Side-chain preferences of a nanobody against KstR2

The surface this nanobody covers is mostly helical: a stretch of helix that mixes charged and nonpolar side chains, plus a nearby loop and the start of the helix after it. It belongs to the HTH-type transcriptional repressor KstR2 from Bacteroidota.

Target sequence: MEFNDKQIDILLAAERLFATKGFDGTSVRDIANEANVNVAMINYYFGSKDKLLDTFFEWRVPDFMINVDELDLVGSAVNKIDVMVDRYVKSMNSHRKLYRVIAIESTLKQRMLISDAFKRLKMHNLEVIASIINTGIAEGVFKSGHDPVLIHSMMMGTFMNFQMNQVFLQDQLGIADDDGYGRYIETTLTEFIQKTIKALLTYEK

Starting nanobody (VHH, 115 residues): QLQLVESGGGLVQAGGSMRLSCAASRNIINILVGWHRQAPGKQRELVAKIFLELALEADSVKGRFTISRDNTKNTVYLQMNSLKVEDTAVYYCAAKDFTTGKEYWGQGTQVTVSS

The two are predicted to dock like this:
């Protein structure tokens, strides 16, 4: 999807505001002021706040898609799991506030459920996870019969819990500050998720 | 294995509507099902795909074609509206089982749109 310079300026302004104030806390006037344009220009390019949100997701959602070219450089299915989890967690952790807004909008408004961009993202990432599992089955290292939807849901659910319960978990884990919490997610939590998925995929009944 | 049987093709006037069906020989809950088409002299192209509730139509048919499924009948549908002559093709149902990685193809059904 191609955008002109004014559309990009407006989308960048909206991104900054959504990440700090959330969708409901951001008005079209706020975005116009941040982008140094008038409200009429936003209405002309995007129509409404809801349509601007849809356009914003079309623009940003590709950044959350699992990078197949990077995975193709990794030879074994076991290592592909490690790279996929590492990149997925880092992507989500780098945009924690924005990810919370996306998750809330998906749950409460159901707008993300009908967005073609969001459907493409979900189907792409499920196809990639399934492809890695099937590669491991072909290699003889993974067992068949595992549902990639459940694996993806476990990763997402674990990450979401760490985002929604940071105050409690940071205290329980003895982590001093927000930077330490972010490092814990990208190191210890990532390693736990990697081990859990690989243990599941190799489990002997 | 999984067998796929397409039905519903035939001749239709431009501007008309048609529904293709793809009947699967077993349940399709963990199956990605897609409709592909191949026009004379053209490469086969994806038209639409569905997995669970996630349905996607190709840009070339968006707004005119809709993919859907009925798990109780193990059937995937392609509703084609506002048909154009350029929609004339053989339409194939294809499935990929995400838990095994196996792919399955139907025999195809001809759709001909006359002016």
């Amino acid at each position: 999807m191609e955008f002109n310079d004014k559309q990009i300026d407006i989308l960048l302004a909206a991104e900054r505001l959504f990440a700090t104030k959330g969708f409901d806390g951001t008005s079209v006037r706020d975005i116009a002021n941040e982008a140094n344009v008038n409200v009429a220009m936003i209405n002309y390019y995007f129509g409404s706040k809801d349509k601007l949100l849809d356009t914003f997701f079309e623009w940003r959602v590709p950044d959350f898609m699992i990078n197949v070219d990077e995975l193709d450089l990794v030879g074994s299915a076991v290592n592909k799991i490690d790279v996929m989890v590492d990149r997925y967690v880092k992507s989500m952790n780098s945009h924690r506030k924005l990810y919370r807004v996306i998750a809330i909008e998906s749950t409460l408004k159901q707008r993300m459920l009908i967005s073609d961009a969001f459907k493409r993202l979900k189907m792409h990432n499920l196809e990639v996870i399934a492809s890695i599992i099937n590669t491991g089955i072909a290699e003889g290292v993974f067992k068949s019969g595992h549902d990639p939807v459940l694996i993806h849901s476990m990763m997402m659910g674990t990450f979401m819990n760490f985002q929604m319960n940071q105050v409690f978990l940071q205290d329980q884990l003895g982590i001093a500050d927000d930077d330490g919490y972010g490092r814990y997610i990208e190191t210890t939590l990532t390693e736990f998720i990697q081990k859990t998925i690989k243990a599941l995929l190799t489990y002997e009944k | 294995q999984l067998q796929l049987v397409e039905s519903g093709g035939g001749l239709v006037q431009a501007g008309g509507s048609m529904r293709l069906s793809c009947a699967a020989s077993r349940n399709i809950i963990n199956i990605l099902v897609g409709w592909h088409r191949q026009a004379p002299g053209k490469q086969r192209e994806l038209v639409a795909k569905i997995f669970l509730e996630l349905a996607l139509e190709a840009d070339s048919v968006k707004g005119r074609f809709t993919i859907s499924r009925d798990n109780t009948k193990n059937t995937v549908y392609l509703q084609m509206n506002s048909l154009k002559v350029e929609d004339t093709a053989v339409y194939y149902c294809a499935a990929k089982d995400f838990t095994t990685g196996k792919e399955y193809w139907g025999q195809g059904t001809q759709v001909t749109v006359s002016s």

All the structures and binding outcomes here come from computation, and none has been measured. Numbering is sequential along each chain, so it doesn't follow an antibody scheme.

In the starting model, the binder's CDR2 lays F51, L54 and L56 across the target's K119, R120, K122, M123, L126 and V149, while binder K49 pairs with target E127. L32 of CDR1 also touches that glutamate, and framework K62 pairs with target D116. From CDR3, F98 rests on the target's E127, A130 and P148, and T99 meets the target loop at G145. Each step mutates the best design so far, which I'll call the incumbent, and is judged against it.

1. Going by the prediction, F98Y appears to compromise binding. The binder's CDR3 phenylalanine sits against target E127, A130 and P148, but the tyrosine variant can't be placed reliably, so there are no new contacts to compare. My guess is that a hydroxyl on the ring tip is awkward next to alanine and proline, where it could lose water without finding a partner. F98 stays for the next step.

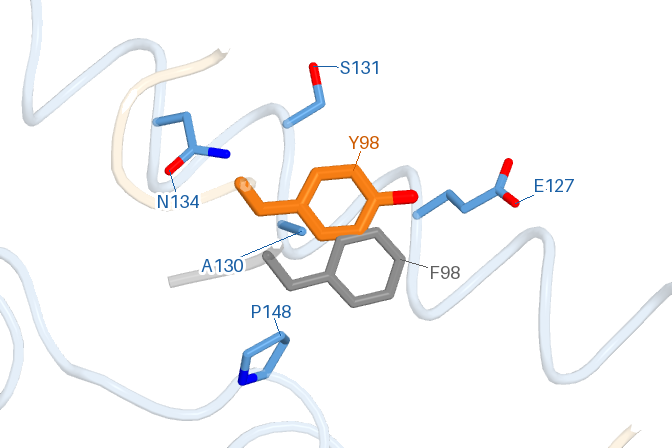
F98Y laid onto the earlier design's pose, with the old side chain gray, the new one orange, and target residues including E127, A130 and P148 blue. Dashes in these pictures mark polar contacts in a single prediction; some don't hold up in repeat predictions, and the text doesn't count them.

2. In the computational screen, K49Y is predicted to weaken binding. This CDR2 lysine lies against target M123 and forms a salt bridge with target E127, using both its hydrocarbon stem and its charged tip. The variant gives no trustworthy pose, but a neutral tyrosine cannot keep the ion pair, which is a plausible reason for the drop. The incumbent keeps K49.

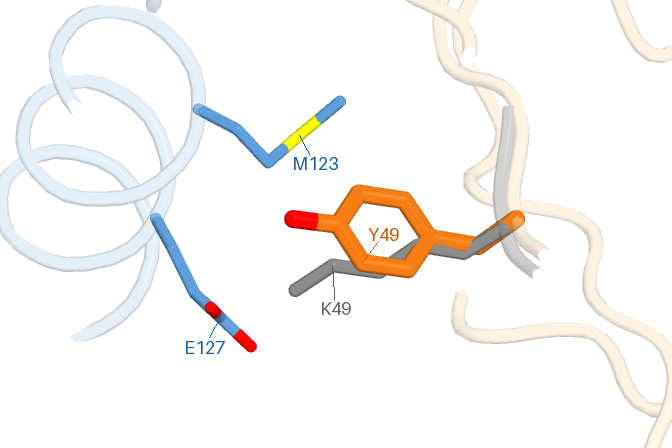
K49Y beside target residues M123 and E127.

3. Carrying F51Y, the binder improves on the incumbent in predicted binding. The CDR2 ring keeps its contacts with target L126 and V149, adds M123, and now hydrogen-bonds to target D147. Binder L54 picks up M123 as well. Tyrosine seems suited to a spot where a nonpolar patch ends at a carboxylate, since the ring can cover the patch while the hydroxyl donates to the acid. F51Y is carried forward.

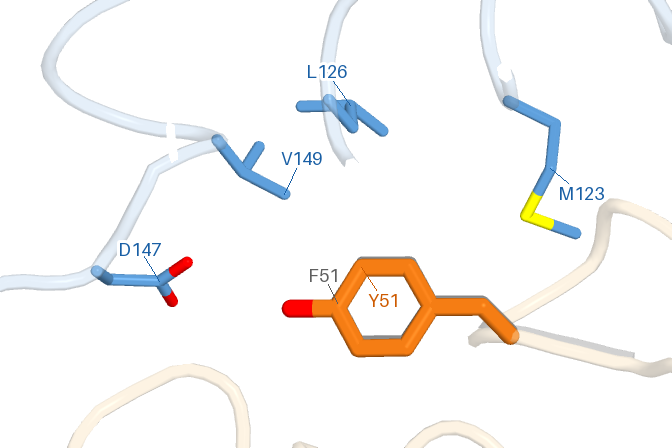
F51Y with target residues M123, L126, D147 and V149.

4. With F98W, the model ranks the binder above the incumbent. The indole holds on to target E127, A130 and P148 and extends to L126. Meanwhile binder Y51 gives up both its L126 contact and its hydrogen bond to D147, so the gain comes with a trade. Broader nonpolar coverage is the likely benefit, which suggests that size alone is not tyrosine's problem in step 1. The incumbent is now F51Y/F98W.

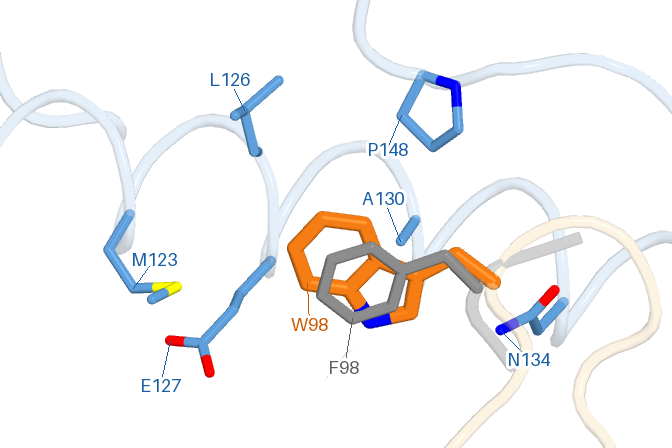
F98W among target residues including L126, E127, A130 and P148.

5. If I had to sum up the prediction for G101Q in a word, it'd be worse. The CDR3 glycine hydrogen-bonds through its backbone to target N134, whereas glutamine simply leans on that residue. Binder Y51 regains target L126, but that doesn't rescue the variant. The lost bond may contribute, or the loop may need glycine's small size and backbone freedom here. G101 is retained.

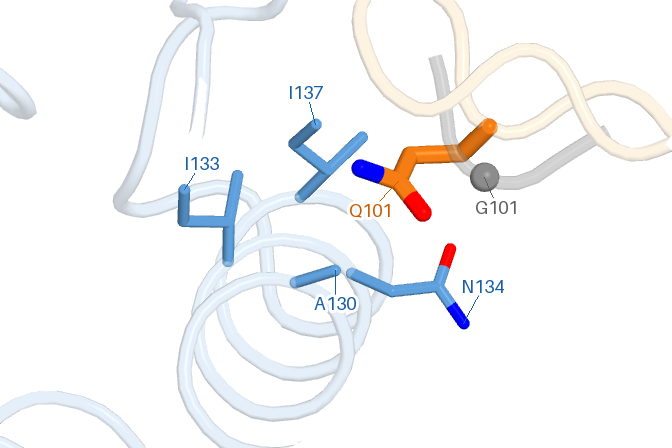
G101Q near target residues A130, I133, N134 and I137.

6. As modelled, T99G appears to be about neutral. Removing this CDR3 side chain ends the packing against target G145, but the hydrogen bond between the two backbones survives. Elsewhere, binder Y51 recovers its bond to target D147, and binder G101 loses its bond to target N134. Either the threonine side chain adds little or these changes offset each other. With no clear gain, T99 stays.

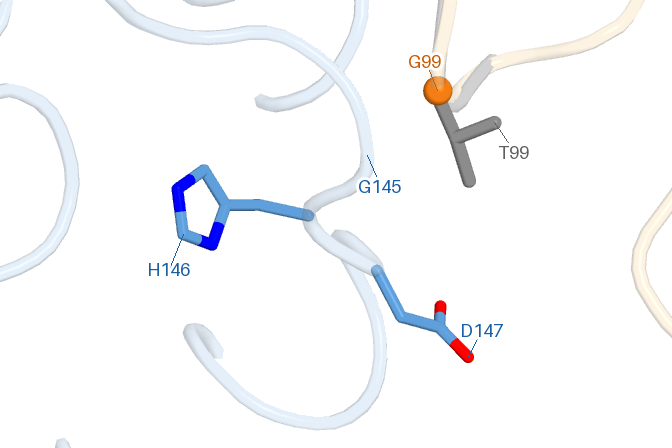
T99G next to target residues G145, H146 and D147.

7. The screen predicts that Y51L weakens binding. The tyrosine spans target M123 and V149, while leucine reaches only M123. Binder L52 takes over the V149 contact, but binder L54 loses target K119 and the G101 backbone loses its bond to target N134. I infer that a shorter, branched side chain can't bridge this patch as a flat ring does. The incumbent is unchanged.

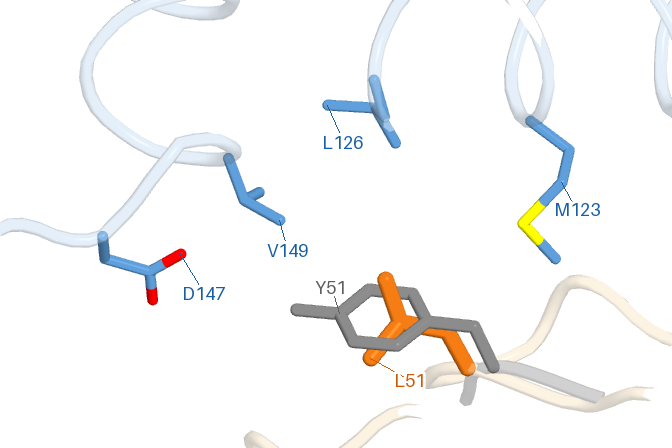
Y51L with target residues M123, L126, D147 and V149.

8. Once it carries L52Y, the binder is computed to bind better than the incumbent. The CDR2 leucine has no consistent contact with the target, whereas tyrosine lies against D147 and V149 and hydrogen-bonds to D147. Its neighbour Y51 also regains target L126 and its own bond to D147. A carboxylate can accept hydrogen bonds from both hydroxyls, so the benefit may combine new contact with a better-seated Y51. The incumbent becomes F51Y/L52Y/F98W.

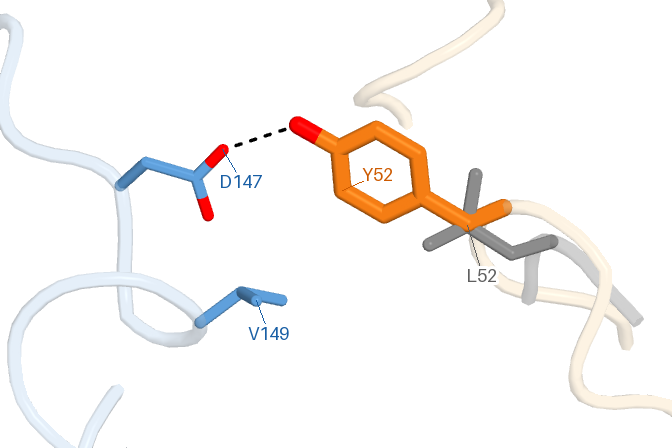
L52Y beside target residues D147 and V149.

9. With K96N, predicted binding ranks alongside the incumbent's. The CDR3 lysine only grazes target N134, and asparagine makes no lasting contact at all. There seems to be little to lose here by shortening the side chain and removing its charge. The mutation is not carried forward.

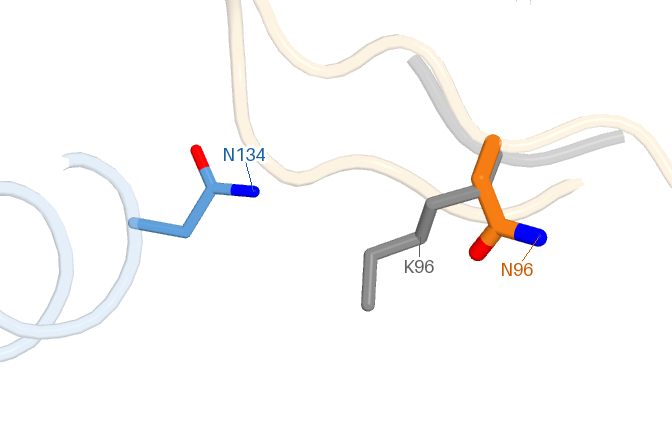
K96N near target residue N134.

10. My one-word summary of the prediction for K102E is neutral. Neither lysine nor glutamate at this CDR3 position keeps in contact with the target, which probably explains why even a charge reversal makes so little difference. The incumbent keeps K102.

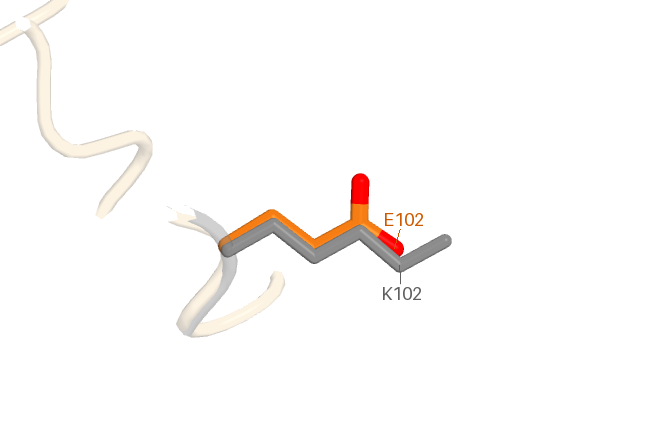
K102E, with no target residue close enough to be drawn.

11. According to the model, T99S appears to leave binding about where it is. Serine preserves both the backbone hydrogen bond to target G145 and the packing against it. Threonine's extra methyl group therefore looks dispensable, in line with the glycine result in step 6. T99 remains in place.

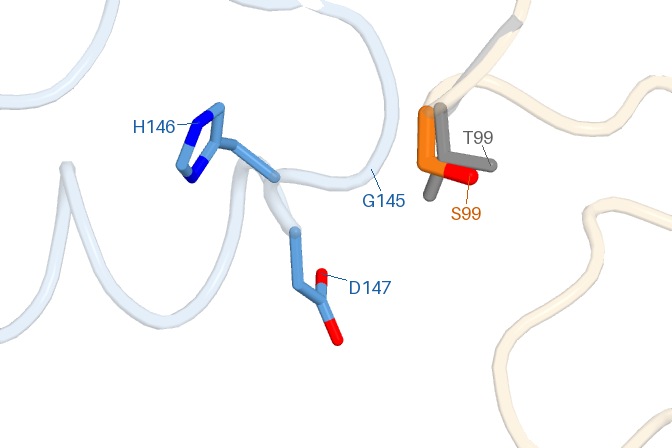
T99S alongside target residues G145, H146 and D147.

12. In the screen, G101R is predicted to weaken binding severely. In this incumbent the glycine only brushes target N134, and the arginine variant yields no dependable pose, so the contacts don't explain the size of the loss. Taken with G101Q, it suggests that a long side chain here crowds the target helix or disturbs the shape of CDR3. The glycine stays.

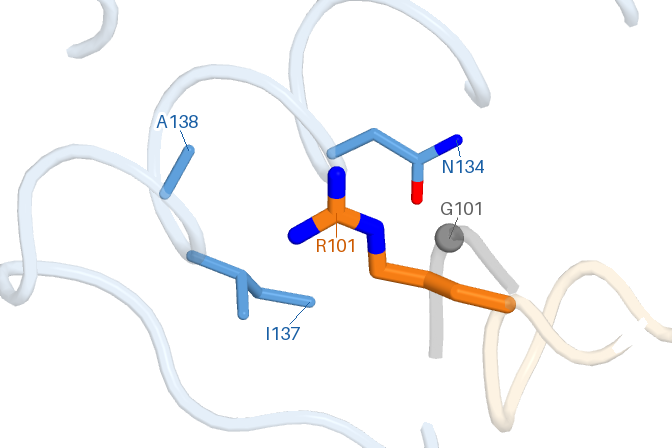
G101R near target residues N134, I137 and A138.

13. Carrying Y51F, the binder falls far below the incumbent in predicted binding. Phenylalanine touches the same nonpolar target residues as tyrosine (M123, L126 and V149) but has no hydrogen bond to D147. Because the only chemical difference is the hydroxyl, this is good evidence that the group matters, probably through that bond. It also agrees with step 3, now with binder Y52 and W98 present. Y51 is kept.

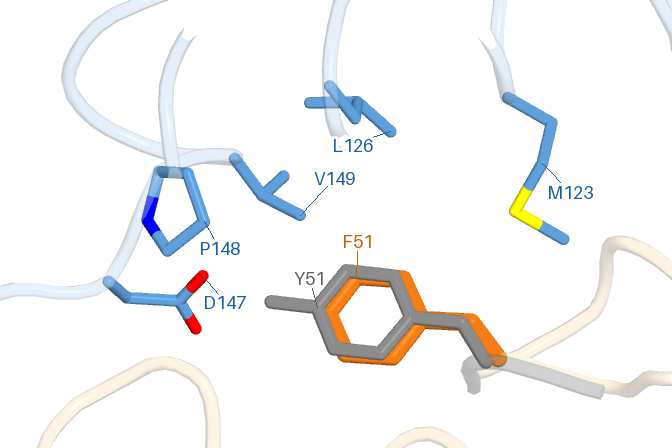
Y51F with target residues M123, L126, D147, P148 and V149.

14. With T99P, the binder is expected to rank below the incumbent. Proline keeps the backbone hydrogen bond and the packing at target G145, and adds contact with H146, so the contacts alone don't account for the decline. One possibility is that its ring restricts the CDR3 backbone in a way that threonine, serine and glycine do not. The mutation is dropped.

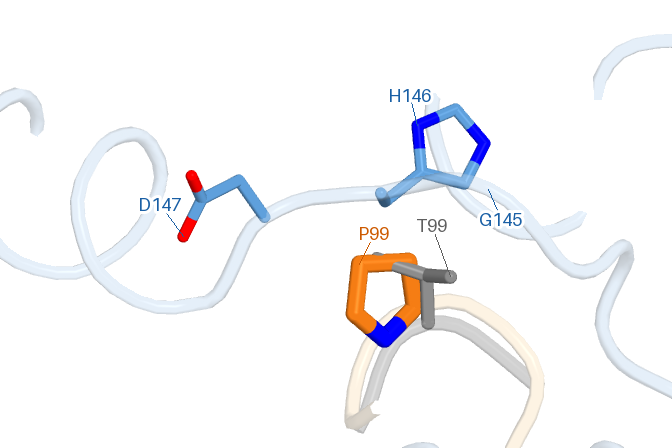
T99P next to target residues G145, H146 and D147.

15. In a word, the computed verdict on T99K is worse. Lysine retains the backbone bond to target G145 and spreads its packing to H146 and D147, without forming a salt bridge. Again, extra contact brings no gain. A long, charged side chain may pay to shed water here and get too little back, though that is an inference. The incumbent stands.

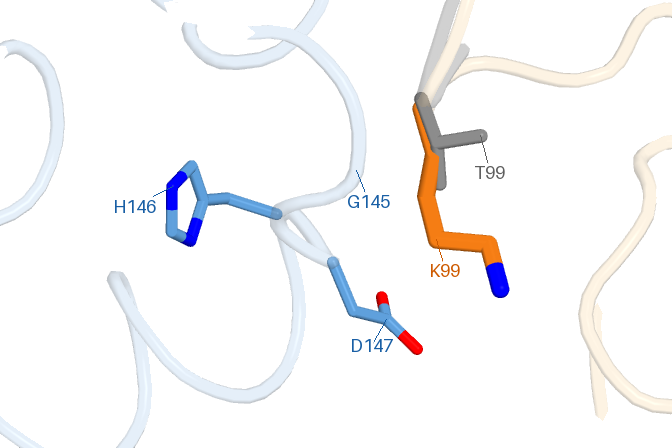
T99K beside target residues G145, H146 and D147.

The top-ranked variant of the series is F51Y/L52Y/F98W. It is predicted to bind far better than the starting nanobody, with moderate confidence in the modelled interface.

Final sequence: QLQLVESGGGLVQAGGSMRLSCAASRNIINILVGWHRQAPGKQRELVAKIYYELALEADSVKGRFTISRDNTKNTVYLQMNSLKVEDTAVYYCAAKDWTTGKEYWGQGTQVTVSS

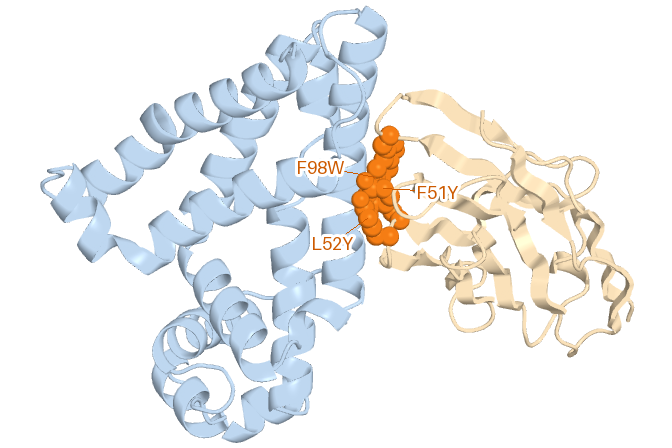
The whole final complex, with the target pale blue, the binder pale orange, and the side chains of F51Y/L52Y/F98W as orange spheres.

So what does this target want from a binder? The predictions favor aromatic coverage of its M123, L126, A130, P148 and V149, together with hydrogen-bond donors for its D147. On the binder, that means tyrosines at 51 and 52 and tryptophan at 98. They also favor keeping lysine at 49, opposite target E127. Binder L32, L54 and L56 add packing along the helix and K62 pairs with target D116, though no step tests those positions.

In the rest of CDR3, the predictions favor glycine at 101 and a small residue at 99, where threonine, serine and glycine all keep the backbone bond to target G145 and rank about equally. Binder positions 96 and 102 tolerate the mutations tried. The changes they advise against are phenylalanine or leucine at 51, tyrosine at 49 or 98, proline or lysine at 99, and long side chains at 101, especially arginine.